Antibody Fv design against an Alphaproteobacteria response regulator transcription factor

Target sequence: MKQTATRNGNRILIVDDDDDFRQILSQQMQLHEGFVATQVATAADALRESRNNSYDFIILDVGLPDMDGREACRVMRRNGVTTPIIMLTGADTEVDTILGLDSGANDYVTKPFRIEVLLARIRALDH

Starting Fv, numbered sequentially along each chain: VH: QVQLQQSAAELARPGASVKMSCKASGYTFTDHRMHWVKQRPGQGLEWIGYIRPGSGVAEYNQNFKDKTTLTADKSSSTAYMQLNSLTSEDSAVYYCARTRGNSALDYWGQGTLVTVSA VL: DIVLTQSPASLAVSLGQRATISCRASESLDQYIYIVLNWFQQTPGQPPKLLIYGTSNLASGVPARFSGSGSGTDFSLNIHPMEEDDTAMYFCQQYWNKLATFGGGTKLEIK

Computed backbone of the complex, before any changes:
């Protein structure tokens, strides 16, 4: 299968164990910004992907089945991952204050969200 | 067969705490979120929060953040909910329920009745 | 916060006829990237039972006489034909990753 080179667009890693949400988010990111998404459902797979492949952004859910997503973020940073990371959370601002500083994430977005909010956060991090 | 067995009814005084259990069987406990739902007599359903038993991550309805603590013991396949500083408003049936996949609460426990009276 | 308002609060329907229960969201669910709307049945003294998930999908073991539909702010549960076993409370529920909210419920009984 011949692939058009999509490295001219942004590569994004989406980490969330909700299959339907991942599919919808992936489709919206492609539609609005031309992102090429790799989807994984666990922290273990996210850590493997971030080690083995280059990504321009990572969207990382807090509530992963095998590990707290904030801990996964800390492990990624410890392993030298400098990719912008946006955390998805069901919790609000209290999580931002303490765990954001400790996890190494660049931003947090609370579920549910409008796609325009996530896109604005991504653009703010895209230098 | 999936089964969620909840602990017996509780009678408590105002200001006390109670801790109830939800023992899971018939499936891999750590593969599913465990949710808790409150139902006061003659009233609707109120979502309390959930826990992911594998990671221990819990998320709460804002109205229950200071009232409840959700925990899980993987070795016994048991989820727990603690209610603190009980008032008469806490008198209700409390259900545990698991998700199948991402969104549906497909199996429910039988409920634990909590009665708070002076 | 998304508030779900069910109507009517109580409904009596003759055997074999159609029962329709409405659930209105306080804001369009379509504005968010992903929200799921579910329906539950509860008979007295029993836990709720899942009927419909994701607006229109029948849960396992649920008869085809139940159906769900809707979008935006307006959702409905239909029962046709109405049978005696359908006498119960019915709740709509929105679900997103952290929080869920339930509608206030609709009591359905045989006329």
């Amino acid at each position: 299968m011949k692939q058009t080179a999509t490295r001219n667009g942004n590569r994004i890693l989406i980490v969330d164990d909700d299959d339907d949400f991942r599919q919808i988010l992936s489709q919206q990111m492609q539609l609005h910004e031309g992102f090429v998404a790799t989807q994984v459902a666990t922290a273990a797979d996210a850590l493997r992907e971030s080690r083995n492949n280059s990504y321009d952004f990572i969207i990382l859910d807090v509530g992963l089945p095998d590990m707290d997503g904030r801990e996964a973020c800390r492990v990624m940073r410890r392993n030298g991952v400098t990719t912008p990371i946006i955390m998805l959370t069901g919790a609000d601002t209290e999580v931002d204050t303490i765990l954001g500083l400790d996890s190494g994430a660049n931003d947090y977005v609370t579920k549910p969200f409008r796609i325009e909010v996530l896109l604005a956060r991504i653009r703010a991090l895209d230098h | 067969q999936v089964q969620l067995q909840q602990s017996a009814a509780e009678l408590a005084r105002p200001g006390a705490s109670v801790k109830m259990s939800c023992k899971a069987s018939g499936y891999t406990f750590t593969d599913h979120r465990m949710h808790w739902v409150k139902q006061r007599p003659g009233q609707g359903l109120e979502w309390i929060g959930y826990i992911r038993p594998g990671s221990g991550v819990a998320e709460y309805n804002q109205n229950f953040k200071d009232k409840t603590t959700l925990t899980a013991d993987k070795s016994s396949s048991t989820a727990y909910m603690q209610l603190n500083s009980l008032t008469s408003e806490d008198s209700a049936v409390y259900y545990c329920a698991r998700t199948r996949g991402n969104s549906a609460l497909d199996y429910w426990g039988q409920g634990t009745l909590v009665t708070v009276s002076a | 916060d998304i508030v779900l308002t069910q109507s009517p609060a109580s409904l009596a329907v003759s055997l074999g006829q159609r029962a329709t229960i409405s659930c209105r969201a306080s804001e369009s669910l379509d504005q968010y990237i992903y929200i799921v709307l579910n329906w539950f049945q509860q008979t007295p003294g029993q836990p709720p039972k899942l009927l419909i998930y994701g607006t229109s999908n029948l849960a396992s073991g649920v008869p085809a006489r139940f159906s769900g539909s809707g979008s935006g702010t307006d959702f409905s549960l239909n029962i046709h034909p109405m049978e005696e076993d359908d006498t119960a409370m019915y709740f709509c529920q929105q679900y997103w990753n952290k929080l869920a909210t339930f509608g206030g419920g609709t009591k359905l009984e045989i006329k």

All structures and binding effects here were predicted from modelled interfaces, not measured.

Round 1. Checked heavy-chain R52N in silico; it looked like an upgrade and became the template. Asparagine lost arginine's salt bridge to target D17 but kept the backbone hydrogen bonds to target G63 and L64. Heavy-chain S55 gained contact with target P65 and D66, suggesting that the shorter side chain let CDR-H2 settle against this loop.

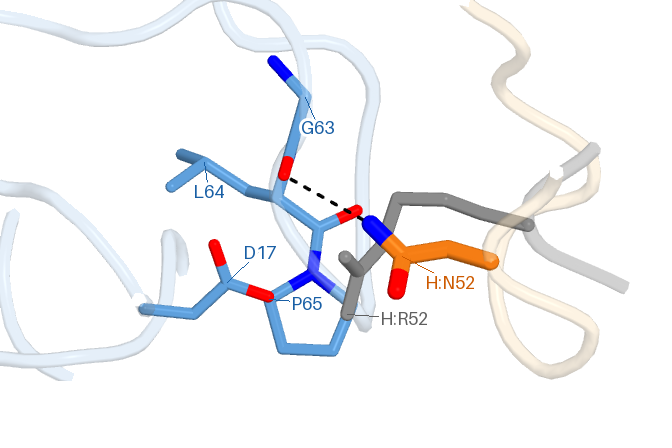
Heavy-chain R52N beside target D17, G63, L64 and P65, with the old side chain gray, the new one orange and target residues blue. The close-ups each come from a single predicted structure, whose polar contacts are dashed; the text goes by what most predictions agree on, which may be fewer bonds.

Round 2. The takeaway for heavy-chain N52Y + light-chain Q31E: predicted binding improved, and both were carried forward. Tyrosine traded the backbone hydrogen bonds for one to target D17 and lay against D17, L64 and P65, plausibly combining polar contact with ring packing. Light-chain E31, in CDR-L1, still touched target R114 but lost glutamine's hydrogen bond.

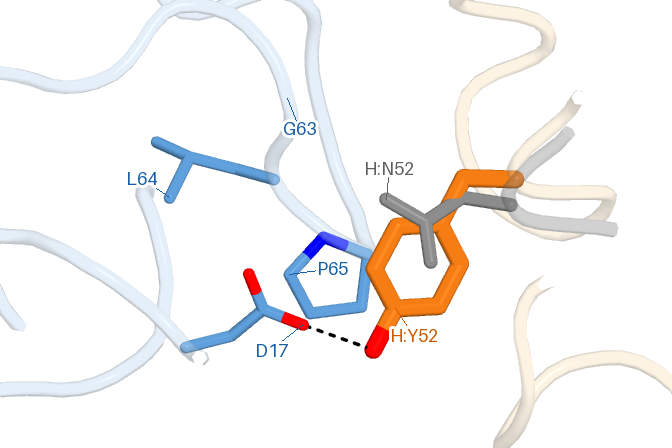
Heavy-chain N52Y with target D17, G63, L64 and P65.

Round 3. The heavy-chain Y52I + light-chain L99D variant was dropped, with weaker predicted binding. Isoleucine could not hydrogen-bond to target D17 and contacted only G63. In CDR-L3, aspartate gave up leucine's packing against target K111 and merely grazed P112. Either loss could have been responsible.

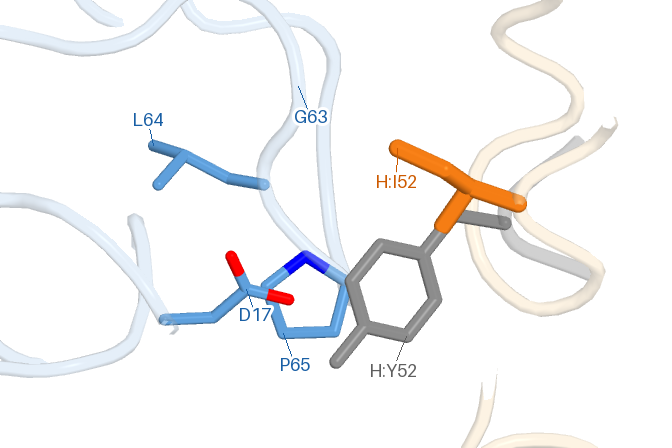
Heavy-chain Y52I with target D17, G63, L64 and P65.

Round 4. Modelled heavy-chain S55L + V57L; it looked like a large downgrade. Serine had hydrogen-bonded to the backbone of target L64 and P65, whereas leucine only rested on D66. Valine's packing against target V62, G63 and D68 gave way to glancing contacts. This loop seemed to accommodate the added bulk poorly.

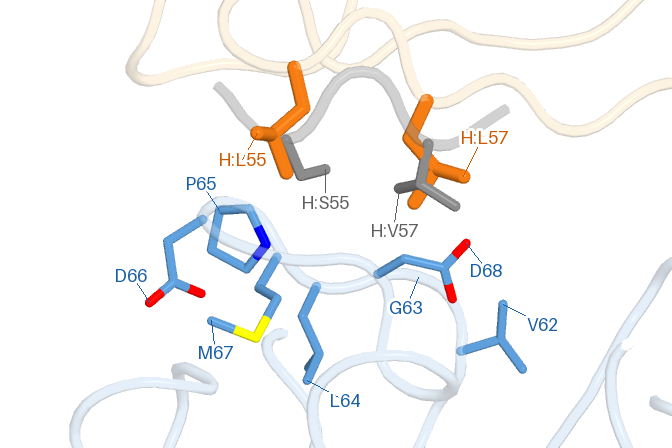
Heavy-chain S55L + V57L along target V62 through D68.

Round 5. For heavy-chain V57H, predicted binding deteriorated. Histidine still touched target V62 and G63 and even added a hydrogen bond to D68, so the contacts did not explain the decline. Compact valine may simply have fitted better.

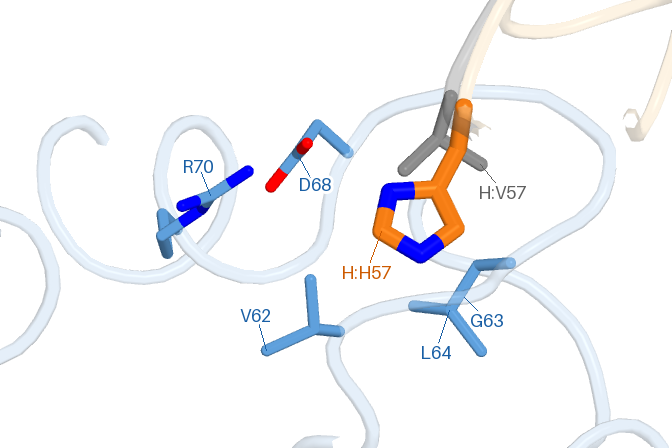
Heavy-chain V57H with target V62, G63, L64, D68 and R70.

Round 6. The heavy-chain S55N + light-chain N97L variant was predicted to bind far worse and was discarded. Heavy-chain N55 retained most of serine's contacts. In CDR-L3, leucine lost asparagine's hydrogen bond to target D16 and pressed against D18, perhaps leaving those carboxylates poorly satisfied. The salt bridge from heavy-chain K65 to target D96 also disappeared.

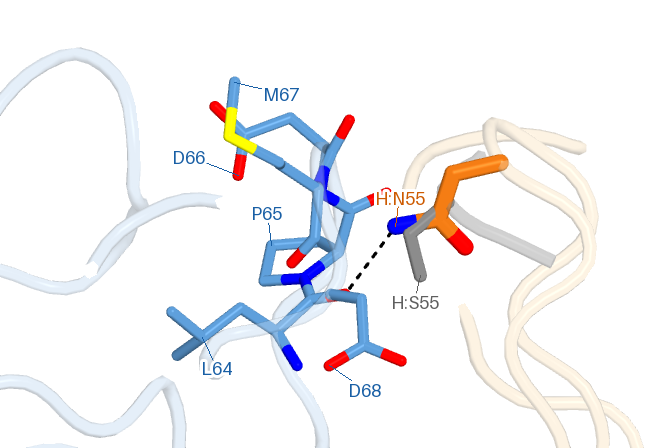
Heavy-chain S55N along target L64 through D68.

Round 7. Checked heavy-chain G54L + S55E computationally; it came out as a downgrade. Leucine reached target D66, which glycine had only brushed, but glutamate lost serine's bonds to the target L64 and P65 backbone. It also placed a negative charge against target D66, a likely penalty.

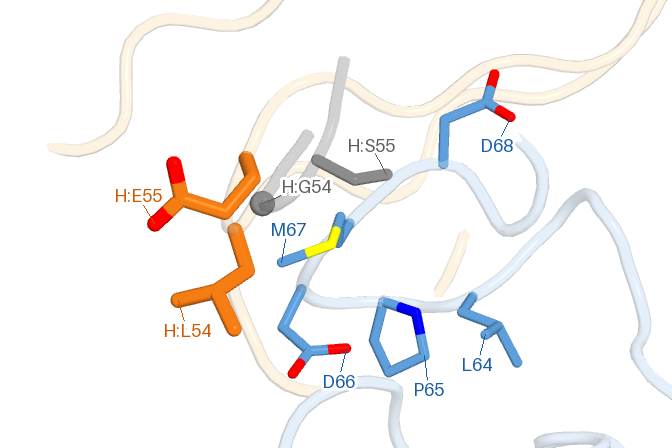
Heavy-chain G54L + S55E along target L64 through D68.

Round 8. The result for light-chain I35V + W96F: computed binding improved, and the pair entered the template. Neither residue at CDR-L1 position 35 held a steady target contact. In CDR-L3, phenylalanine touched target F21, K111, P112 and F113, just as tryptophan had. The smaller ring might have sat more comfortably, but the contacts revealed no cause.

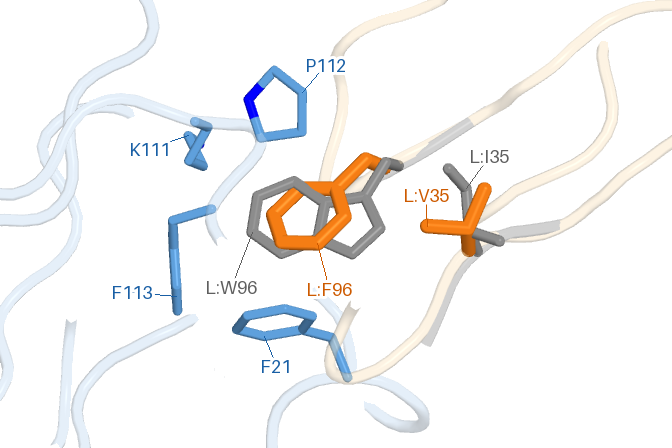
Light-chain I35V + W96F with target F21, K111, P112 and F113.

Round 9. The heavy-chain V57Y + light-chain Y34K variant was set aside, as it was predicted to bind worse. Heavy-chain Y57 added target V62 to valine's contacts. In CDR-L1, lysine lost the contact with target D20 and put a charge beside nonpolar F21 and I24, which probably suited an aromatic ring better. Salt bridges elsewhere to target K111 and R114 vanished.

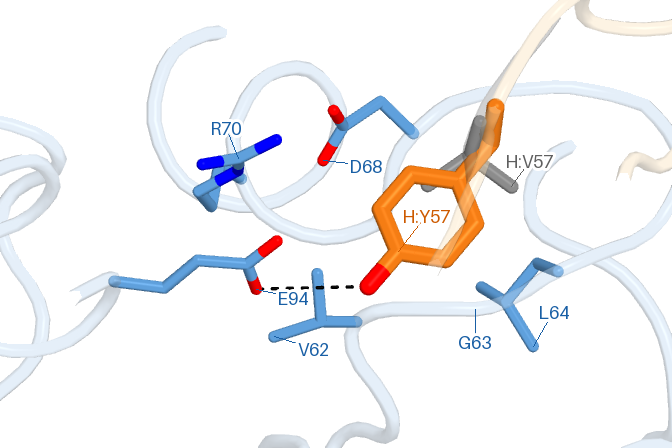
Heavy-chain V57Y with target V62, G63, L64, D68, R70 and E94.

Round 10. Tested heavy-chain Y50D + N102D in silico; it looked like a steep downgrade. Position 50, in CDR-H2, lost its faint contact with target G63. In CDR-H3, asparagine had rested against target D18, whereas aspartate only skimmed D20. Repulsion from the target's acidic D16–D20 stretch was a plausible cause.

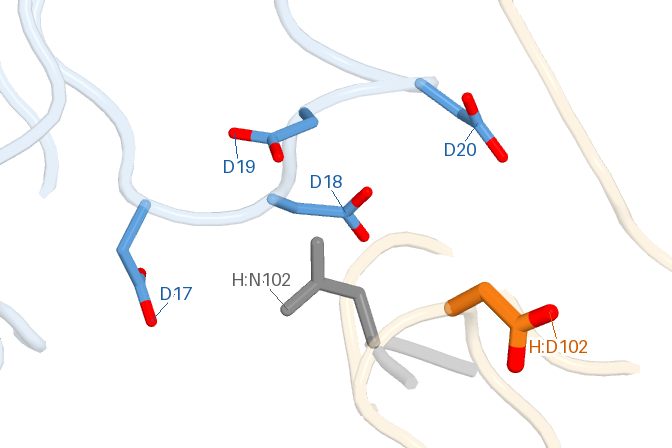
Heavy-chain N102D with target D17, D18, D19 and D20.

Round 11. The takeaway for light-chain K98T: predicted binding held steady, and the template kept lysine. Threonine surrendered salt bridges to target D16, D17 and D61, plus a backbone hydrogen bond to G63. Relief from repulsion by target K111, and a new bond from heavy-chain R33 to the target G63 backbone, may have compensated.

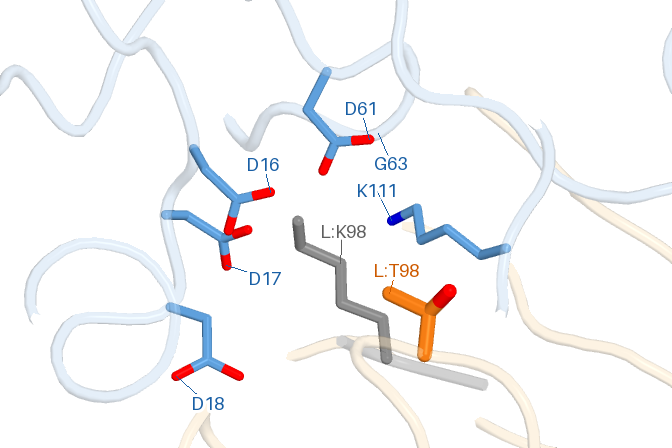
Light-chain K98T with target D16, D17, D18, D61, G63 and K111.

Round 12. The light-chain E31Q variant showed no real gain or loss in the model, so glutamate stayed. A hydrogen bond replaced the salt bridge that E31 now made with target R114, and the like-charge pairing with target E116 disappeared. This even trade suggested that heavy-chain Y52 had supplied the gain in round 2.

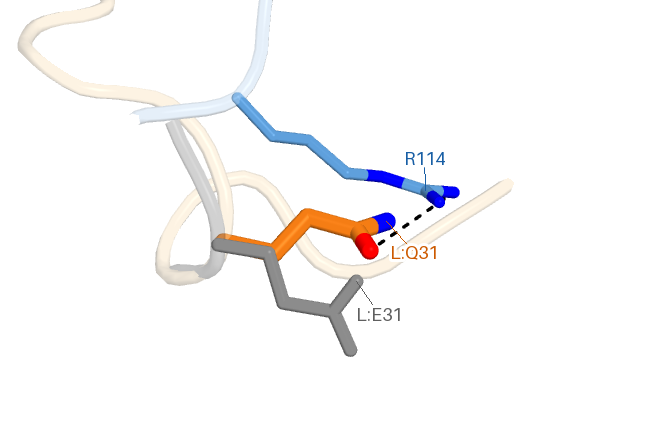
Light-chain E31Q with target R114.

Round 13. Modelled heavy-chain E59D + light-chain Y32P; it looked like a downgrade. The shorter aspartate in CDR-H2 lost the salt bridge to target K111 and the backbone hydrogen bond to G90. Proline exchanged tyrosine's packing on target P112, F113 and R114 for Q28 alone. Light-chain I33 and Y34 also shed contacts, consistent with a distorted CDR-L1.

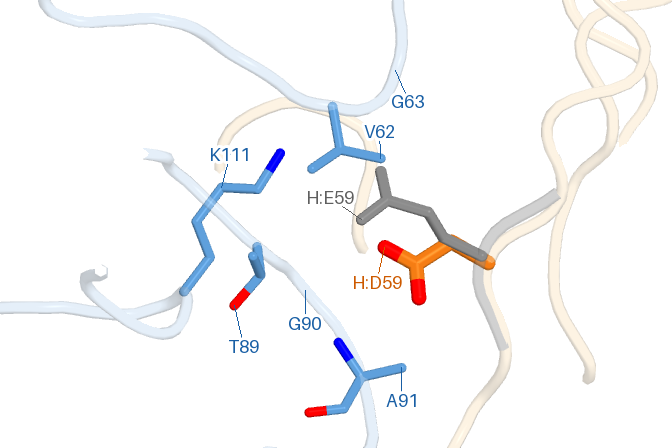
Heavy-chain E59D with target V62, G63, T89, G90, A91 and K111.

Round 14. For light-chain F96W + K98R, predicted binding deteriorated sharply, and neither was kept. Tryptophan touched the same target residues as phenylalanine. Arginine retained salt bridges to target D17 and D61 but not D16, and heavy-chain E59 lost its bridge to target K111. Two larger side chains may have crowded CDR-L3.

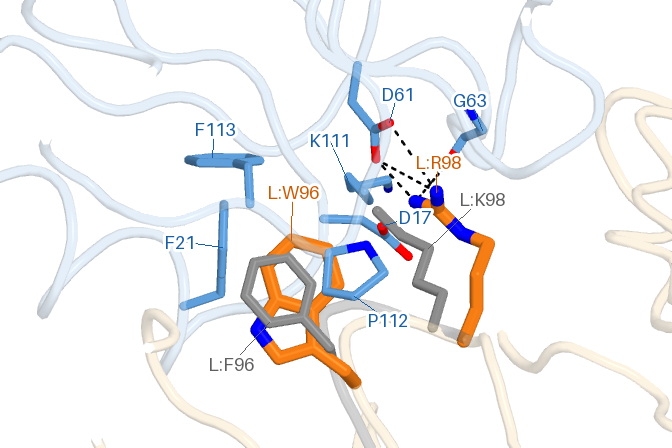
Light-chain F96W + K98R with target D17, F21, D61, G63, K111, P112 and F113.

The best design was the round 8 template, predicted to bind far better than the start, with a confidently modelled interface. It carried heavy-chain R52Y and light-chain Q31E + I35V + W96F.

Final Fv: VH: QVQLQQSAAELARPGASVKMSCKASGYTFTDHRMHWVKQRPGQGLEWIGYIYPGSGVAEYNQNFKDKTTLTADKSSSTAYMQLNSLTSEDSAVYYCARTRGNSALDYWGQGTLVTVSA VL: DIVLTQSPASLAVSLGQRATISCRASESLDEYIYVVLNWFQQTPGQPPKLLIYGTSNLASGVPARFSGSGSGTDFSLNIHPMEEDDTAMYFCQQYFNKLATFGGGTKLEIK

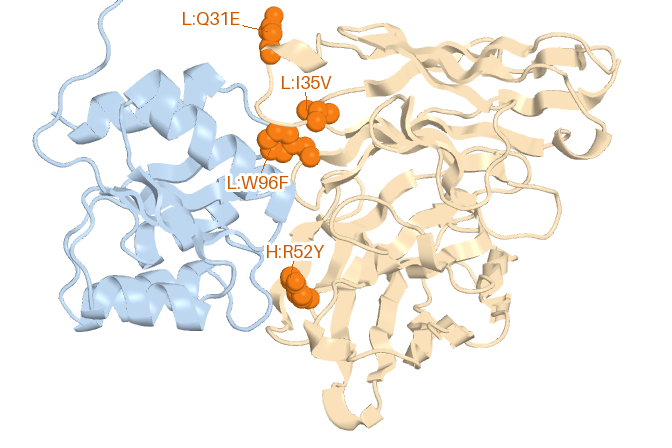
The final complex, with the target pale blue, the binder pale orange and side chains differing from the start as orange spheres.

Along the target's G63–D68 loop, the predictions favored heavy-chain tyrosine at 52, which also bonded to target D17, and small residues at 54, 55 and 57. Over target F21, I24, P112 and F113, they favored aromatic and nonpolar packing from light-chain Y32, I33, Y34 and F96. The preferred polar partners were light-chain N97 for target D16 and the longer heavy-chain E59 for target K111, while untested heavy-chain R33 paired with target D17. Salt bridges from light-chain positions 31 and 98 appeared dispensable.

The predictions argued against enlarging heavy-chain 54, 55 or 57, adding acids near the target's aspartates, placing proline at light-chain 32, or enlarging light-chain 96 and 98 together. Most of this evidence came from paired edits, leaving individual contributions uncertain.